Substitutions in a minibinder against a glutaredoxin-like protein

The target was a glutaredoxin-like protein from leotiomyceta.

Target sequence, possibly a single domain: MFPTAICLAAVRVTLFTRANCGLCDTAKHTVTQLHTRRPFDYAELDIQLPSNKPWKDVYDFDVPVLHVQSVQADASLSDPKKLFHRWTEQEMETLIDQMEKQ

Starting minibinder sequence: HLSIAEQLAIRFAKLEEKMKKVFPEKDVKYYKERFEALIKEIDKLLKEGNYKEAEKLIRLFYRAESNFKKSVNQ

Computed backbone of the complex, before any changes:
Amino acid sequence: MFPTAICLAAVRVTLFTRANCGLCDTAKHTVTQLHTRRPFDYAELDIQLPSNKPWKDVYDFDVPVLHVQSVQADASLSDPKKLFHRWTEQEMETLIDQMEKQ
Amino acid sequence: HLSIAEQLAIRFAKLEEKMKKVFPEKDVKYYKERFEALIKEIDKLLKEGNYKEAEKLIRLFYRAESNFKKSVNQ
């Protein structure tokens, strides 16, 4: 019983992408490289899928976009920290570190 | 004398020059096409008198431009 399902202070990383996108390919590489050595909940969101139309309306001119969010005690997500177009593993780590401390 | 669409086109041309230095060519081409289409839609809405929707798209232009400016200056 004792903290087997410890609330991993879960950080949620969402990568907003589209097909045929060189910046997106580079971003995917950076995120997956970091993910091999840092735990976070990771999802990719293709803004071109019809179900993702609301995100396409917001980010159509911005992909790739990265959201870094903390998972709060009530399972809701914090307001995101955002990165646009290109970033390093270090920039991601800085945001993840910040969100782990919330 | 310059229309809003012409002013936005000039702003994007300056941004495109910076994008060419740091982004893959296919992405520059993609966003050039997207911004040109956005400017054309803004122009169309303004000519139709649909100022509310035109303003929404103009705001989108400026927000996207701002994010690209940050990205190209890294």

Every effect below came from comparing how a prediction rated the interfaces, so structures and outcomes alike were computed, not measured.

Round 1 made F68Y in the binder's third helix, where Phe68 rested against target His85. The variant was predicted to bind worse than the starting design, which remained the current lead. Tyr68 kept that contact and hydrogen-bonded to the backbone of target Phe61, but binder Tyr31 lost its packing with Phe61 and its bond to the backbone of target Val63. The added hydroxyl may have crowded a useful neighbour.

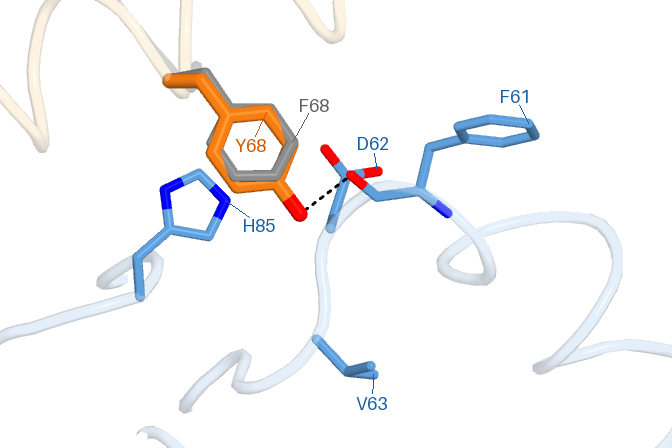
F68Y, with the old side chain in gray, the new one in orange, and target Phe61, Asp62, Val63 and His85 in blue. The close-ups each come from a single predicted structure, whose polar contacts are dashed; the description keeps to bonds found in a majority of the models.

In round 2, N67T replaced a third-helix asparagine that hydrogen-bonded to target Asp62 and touched Phe84. The prediction was essentially unchanged, and the substitution was not kept. Thr67 retained only the Phe84 contact, while binder Ala64 met target Phe61. The neutral hydrogen bond was apparently worth little, or the new packing offset its loss.

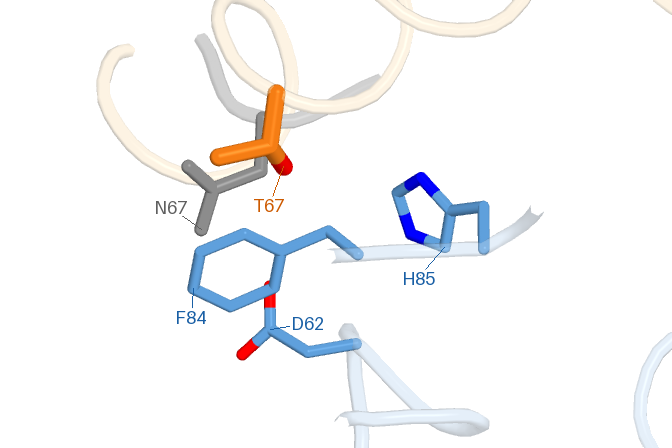
N67T beside target Asp62, Phe84 and His85.

Round 3 tried D27L in the second helix. Asp27 lay against target Gly22 and Leu23 and hydrogen-bonded to the backbone of both. The leucine variant came out far behind in the prediction and was dropped. It could not be placed reliably on the target, so its contacts were unknown. A carboxylate suits the exposed backbone amides at the start of a helix, and losing that pairing probably removed an anchor.

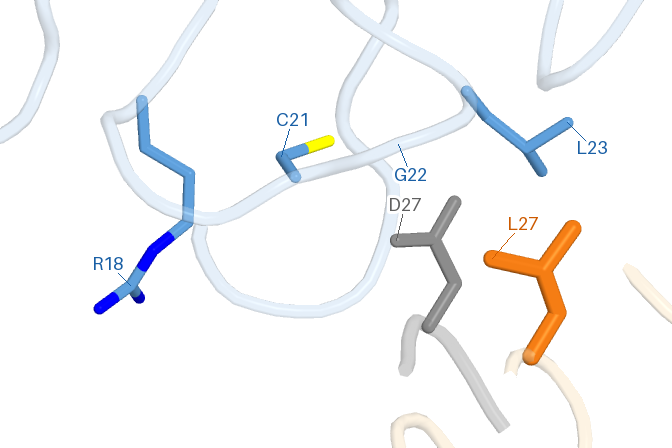
D27L with target Arg18, Cys21, Gly22 and Leu23.

Round 4 combined F23Y and Q74N. Phe23, in the loop after the binder's first helix, touched target Leu23 and Arg86, while the terminal Gln74 only grazed Arg86. The modelled interface deteriorated, and neither substitution was kept. Both new residues made the same contacts as the old ones, and binder Ser71 gained a hydrogen bond to Arg86. The contacts did not explain the decline, and this round could not assign it to either substitution.

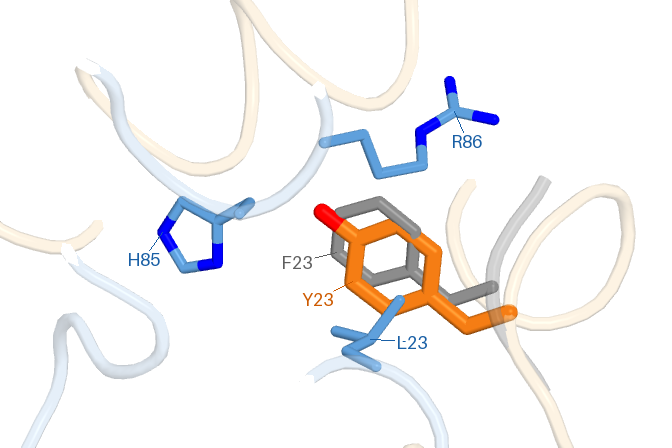
F23Y near target Leu23, His85 and Arg86.

P24I, in round 5, changed a proline in the same loop that sat against target Gly22 and Leu23. The result was expected to be a much weaker binder and was discarded. Ile24 merely brushed Gly22, and target Phe61 lost its contact with binder Tyr31 while gaining one with Ala64. Proline restricts the backbone, so it likely held the loop in a shape that fitted this surface.

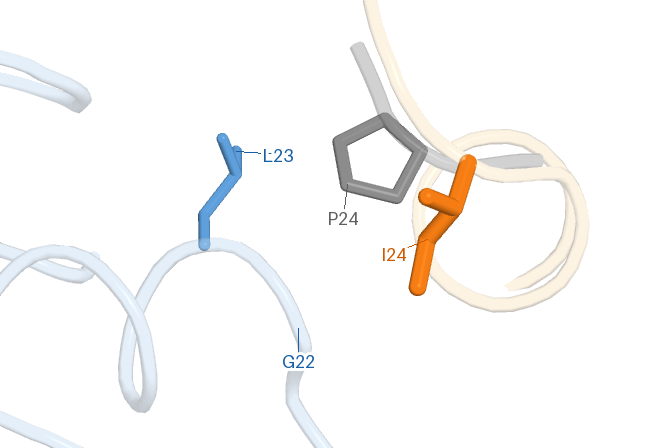
P24I next to target Gly22 and Leu23.

Round 6 made D27I, replacing the aspartate bonded to the backbone of target Gly22 and Leu23. This variant was predicted to bind worse and was set aside. Ile27 still touched both residues but bonded to neither, and binder Pro24 and Lys26 lost their packing. New contacts from binder Val22, Tyr30 and Tyr31 apparently could not make up for those losses.

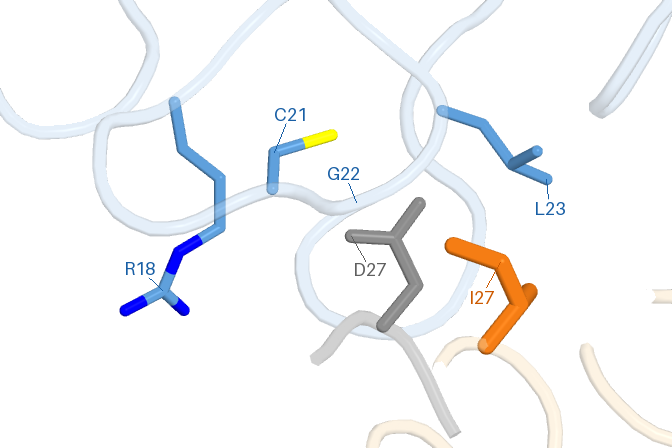
D27I among target Arg18, Cys21, Gly22 and Leu23.

Round 7 introduced K69L at a third-helix position with no consistent contact with the target. The variant came out ahead in the prediction and became the current lead. Leu69 made no lasting contact either, although binder Ser71 gained a hydrogen bond to target Arg86. That bond had also appeared in round 4 without a net benefit, so it was an incomplete explanation. Leucine may have acted indirectly by steadying the end of the helix.

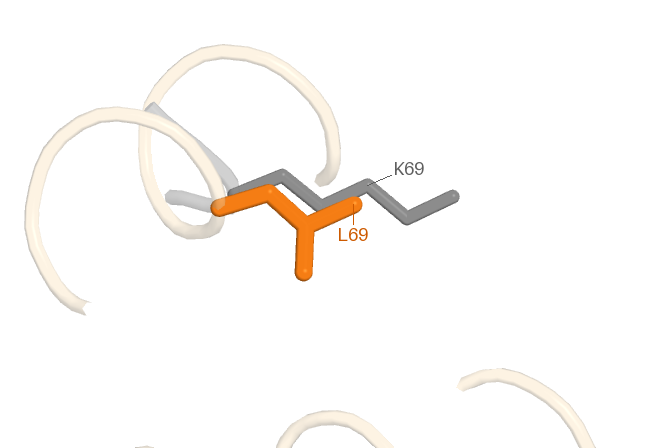
K69L, with no target residue near enough to be drawn.

Round 8 repeated D27I with Leu69 present, again replacing the side chain that bonded to target Gly22 and Leu23. The modelled interface deteriorated sharply, and Asp27 stayed. Ile27 offered only packing, and the binder shifted on the target. Its Pro24 lost both contacts, and its Arg34 came close to the similarly charged target Arg18. The shift suggested that the aspartate's hydrogen bonds helped to position the whole binder.

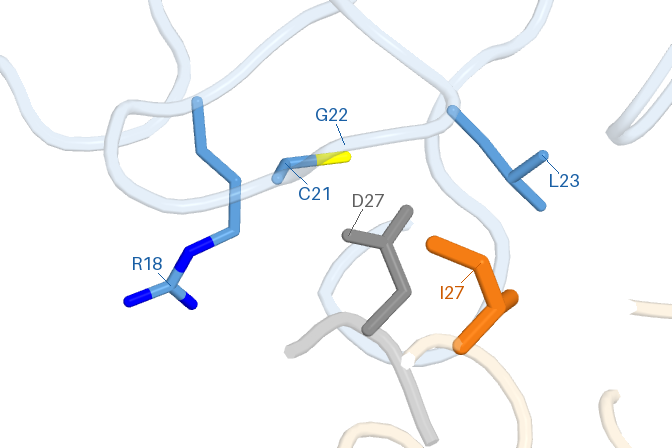
D27I with target Arg18, Cys21, Gly22 and Leu23.

In round 9, R34Y altered a second-helix arginine that formed a salt bridge with target Asp60, leaned on Phe61 and lay near the positive charge of Lys56. The variant was predicted to bind far worse and was not kept. No dependable arrangement of the complex emerged. Tyrosine would have relieved any repulsion from Lys56, but the missing salt bridge or the bulk of the ring probably mattered more.

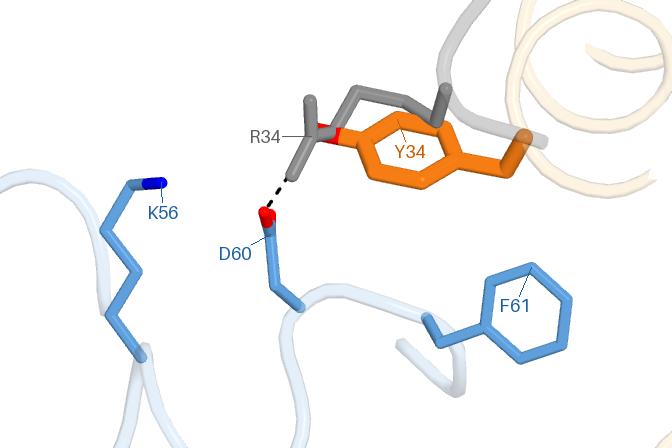
R34Y beside target Lys56, Asp60 and Phe61.

Round 10 tested F68Q, at the phenylalanine touching target His85. It finished about level with the current lead in the prediction and was not adopted. Gln68 stayed against His85 and hydrogen-bonded to it and to the backbone of target Phe61. Binder Phe23, Tyr30 and Tyr31 gained contacts, while Pro24 and Ser71 each lost one. An aromatic ring seemed unnecessary here, and the new bonds may only have repaid the cost of taking a polar group out of water.

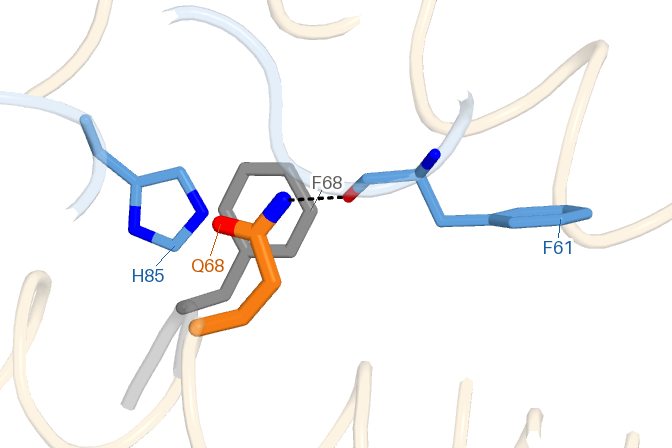
F68Q near target Phe61 and His85.

Round 11 made N67R, at the asparagine that bonded to target Asp62 and touched Phe84. This design was expected to be a stronger binder, and it became the current lead, carrying K69L as well. Arg67 kept the Phe84 contact and formed a salt bridge with Asp62. Since threonine had made little difference, the gain probably came from a positive charge on a side chain long enough to reach the carboxylate.

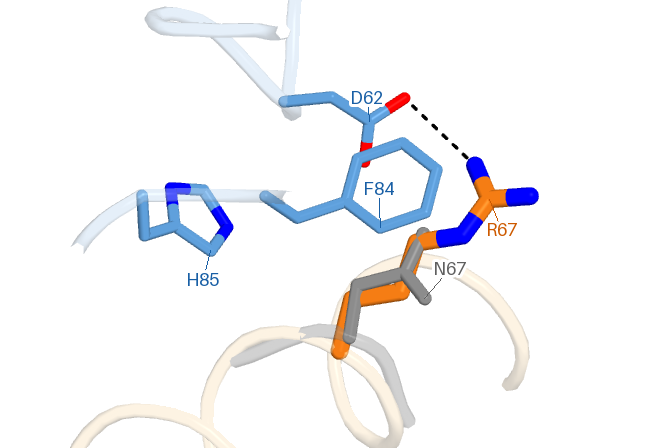
N67R with target Asp62, Phe84 and His85.

Y31F, in round 12, removed the hydroxyl from a second-helix tyrosine that packed against target Phe61 and hydrogen-bonded to the backbone of Val63. The variant fell behind in the prediction and was dropped. Phe31 preserved the packing but could not make the bond. With no other contacts changing, that hydrogen bond was the likely source of tyrosine's advantage.

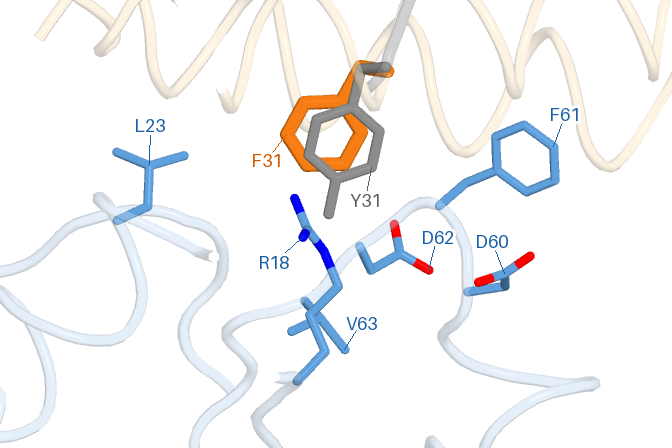
Y31F among target Arg18, Leu23, Asp60, Phe61, Asp62 and Val63.

Round 13 tried D27G. In the current lead, Asp27 touched target Cys21, Gly22 and Leu23 and bonded to the backbone of the latter two. Predicted binding was much worse, and the substitution was rejected. The variant had no trustworthy placement on the target. Glycine can also loosen a helix, but what it shared with leucine and isoleucine was the missing carboxylate, which was the simplest explanation for all three.

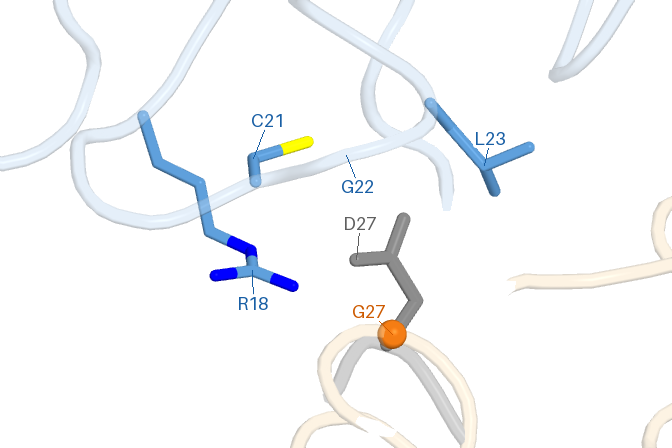
D27G, overlaid on the earlier design's pose, with target Arg18, Cys21, Gly22 and Leu23.

Round 14 made F23Y alone, at the loop phenylalanine contacting target Leu23 and Arg86. The variant was expected to be a weaker binder, so Phe23 stayed. Tyr23 touched the same residues, leaving the cause unclear, though a partly buried hydroxyl without a partner was one possibility. The result suggested that F23Y could have accounted for the decline in round 4.

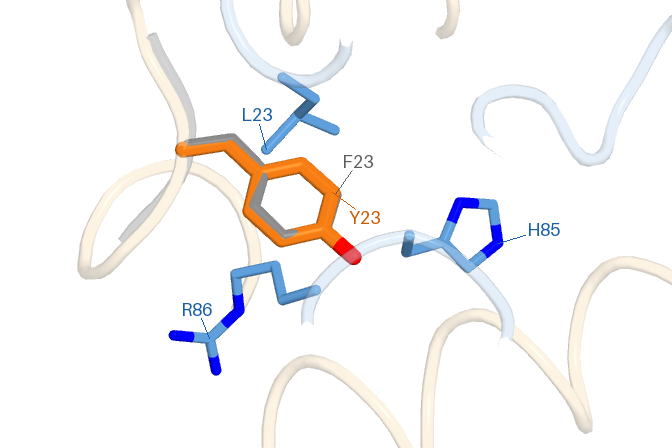
F23Y beside target Leu23, His85 and Arg86.

In round 15, K26E reversed the charge of a lysine early in the second helix that lay against target Asn20 and Cys21. The modelled interface deteriorated, and the current lead stood. Glu26 gave up that packing and hydrogen-bonded to the backbone of target Gly22, but it also sat near target Asp25. Repulsion between the two carboxylates plausibly outweighed the new bond.

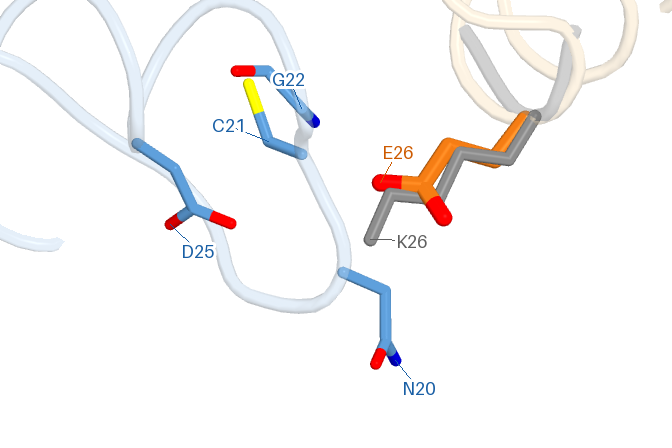
K26E near target Asn20, Cys21, Gly22 and Asp25.

Round 16 applied R67Q to the arginine that paired with target Asp62 and touched Phe84. The variant was predicted to bind worse, and Arg67 was retained. Gln67 still met Phe84 but lost the salt bridge, while binder Ser71 gained a hydrogen bond to target His85. Every residue tried at this position reached Phe84, which again pointed to charge as arginine's contribution.

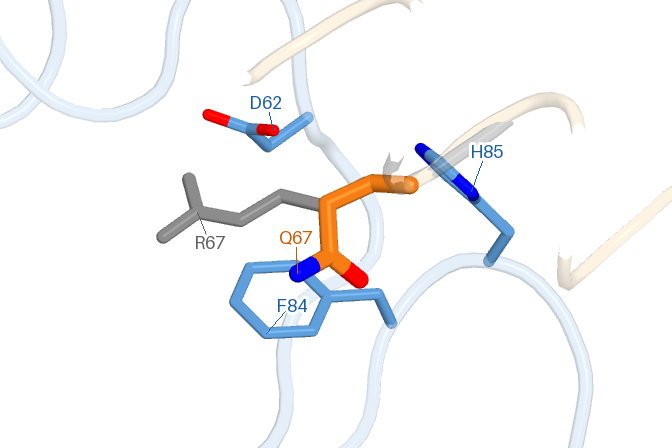
R67Q with target Asp62, Phe84 and His85.

Round 17 paired V22W with R63H. Val22, ending the first helix, touched target Arg86. Arg63, in the third helix, formed a salt bridge with target Asp62 and bonded to the backbone of Val58. The pair came out behind in the prediction and was discarded. Trp22 still touched Arg86, whereas His63 made no persistent contact, and binder Arg67 added packing against Asp62. Losing the polar contacts of Arg63 was a plausible cause, but the bulk of tryptophan could not be excluded.

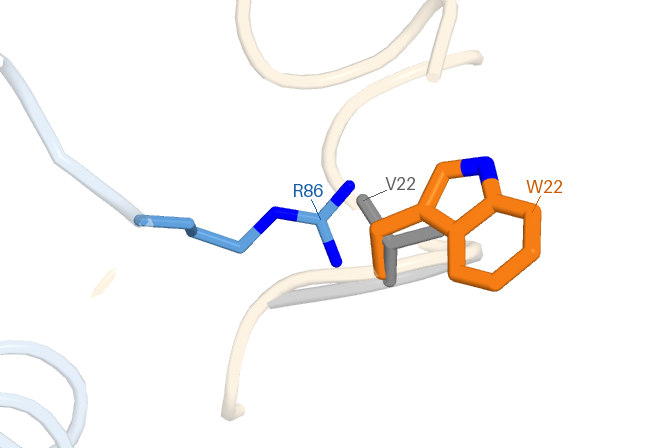
V22W next to target Arg86.

Round 18 combined R34K and F68L. Arg34 paired with target Asp60 and touched Phe61 near Lys56, while Phe68 rested on target His85. The modelled interface improved, and both substitutions entered the current lead. Lys34 preserved the salt bridge and the Phe61 contact and added packing against Asp60, still close to Lys56. Leu68 kept the His85 contact. Binder Tyr30 gained a bond to the backbone of Asp60, and Tyr31 now touched and hydrogen-bonded to His85. The smaller side chains may have let these tyrosines settle closer, but neither substitution was tested alone.

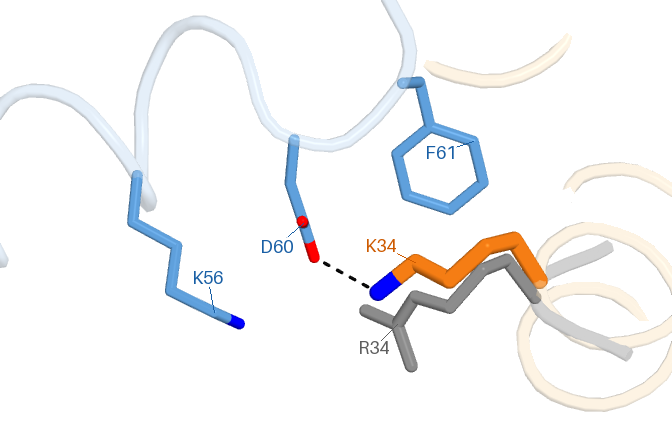
R34K beside target Lys56, Asp60 and Phe61.

Round 19 made K26N, at the lysine lying against target Asn20 and Cys21. Predicted binding hardly moved, and Lys26 was kept. Asn26 made only glancing contact with Asn20. The lysine's packing therefore seemed dispensable, supporting the inference that glutamate had been penalized for its negative charge.

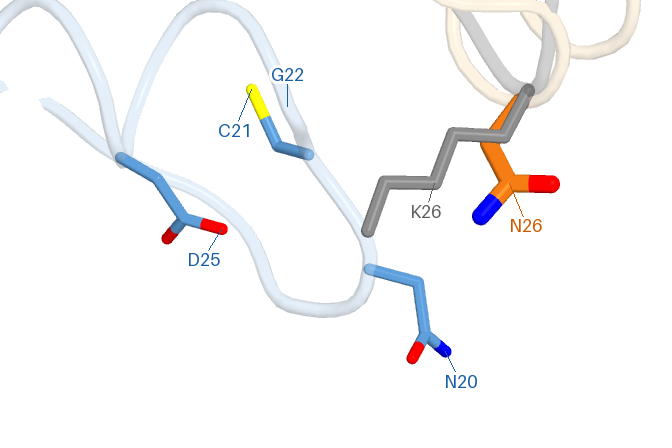
K26N with target Asn20, Cys21, Gly22 and Asp25.

The best design overall was the one from round 18, carrying R34K, N67R, F68L and K69L. It was predicted to bind far better than the starting design, and its interface was modelled with confidence.

Final sequence: HLSIAEQLAIRFAKLEEKMKKVFPEKDVKYYKEKFEALIKEIDKLLKEGNYKEAEKLIRLFYRAESRLLKSVNQ

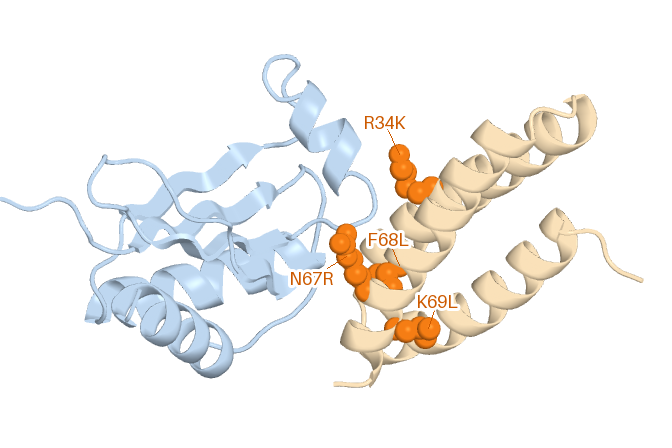
The final complex, with the target in pale blue, the binder in pale orange and the side chains that differ from the start as orange spheres.

Above all, the predictions favored an aspartate at binder position 27, bonded to the backbone of target Gly22 and Leu23, with proline at 24 beside it and a positive side chain at 34 facing target Asp60. Hydrophobic residues or glycine at 27, isoleucine at 24 and tyrosine at 34 produced the largest predicted losses. They also favored arginine at 67 to pair with target Asp62, tyrosine at 31 to reach the backbone of target Val63, and phenylalanine over tyrosine at 23. In the final model, binder Phe35, Leu38, Leu60 and Ala64 formed a hydrophobic surface around target Phe61, while binder Tyr30 and Ser71 bonded to target Asp60 and Arg86 respectively, although none of these positions was varied.

The predictions left more freedom at binder position 68, where glutamine was tolerated and leucine did well alongside Lys34, but tyrosine was disfavored. Position 26 accepted lysine or asparagine, with a negative charge near target Asp25 best avoided. Leucine was preferred to lysine at 69 despite lacking a stable contact, and tryptophan at 22 together with histidine at 63 was disfavored. Overall, the predictions favored keeping the existing bonds to the backbone of target Gly22, Leu23 and Val63 and meeting Asp60 and Asp62 with positive charges, while an extra hydrogen bond alone was no guarantee of a better modelled interface.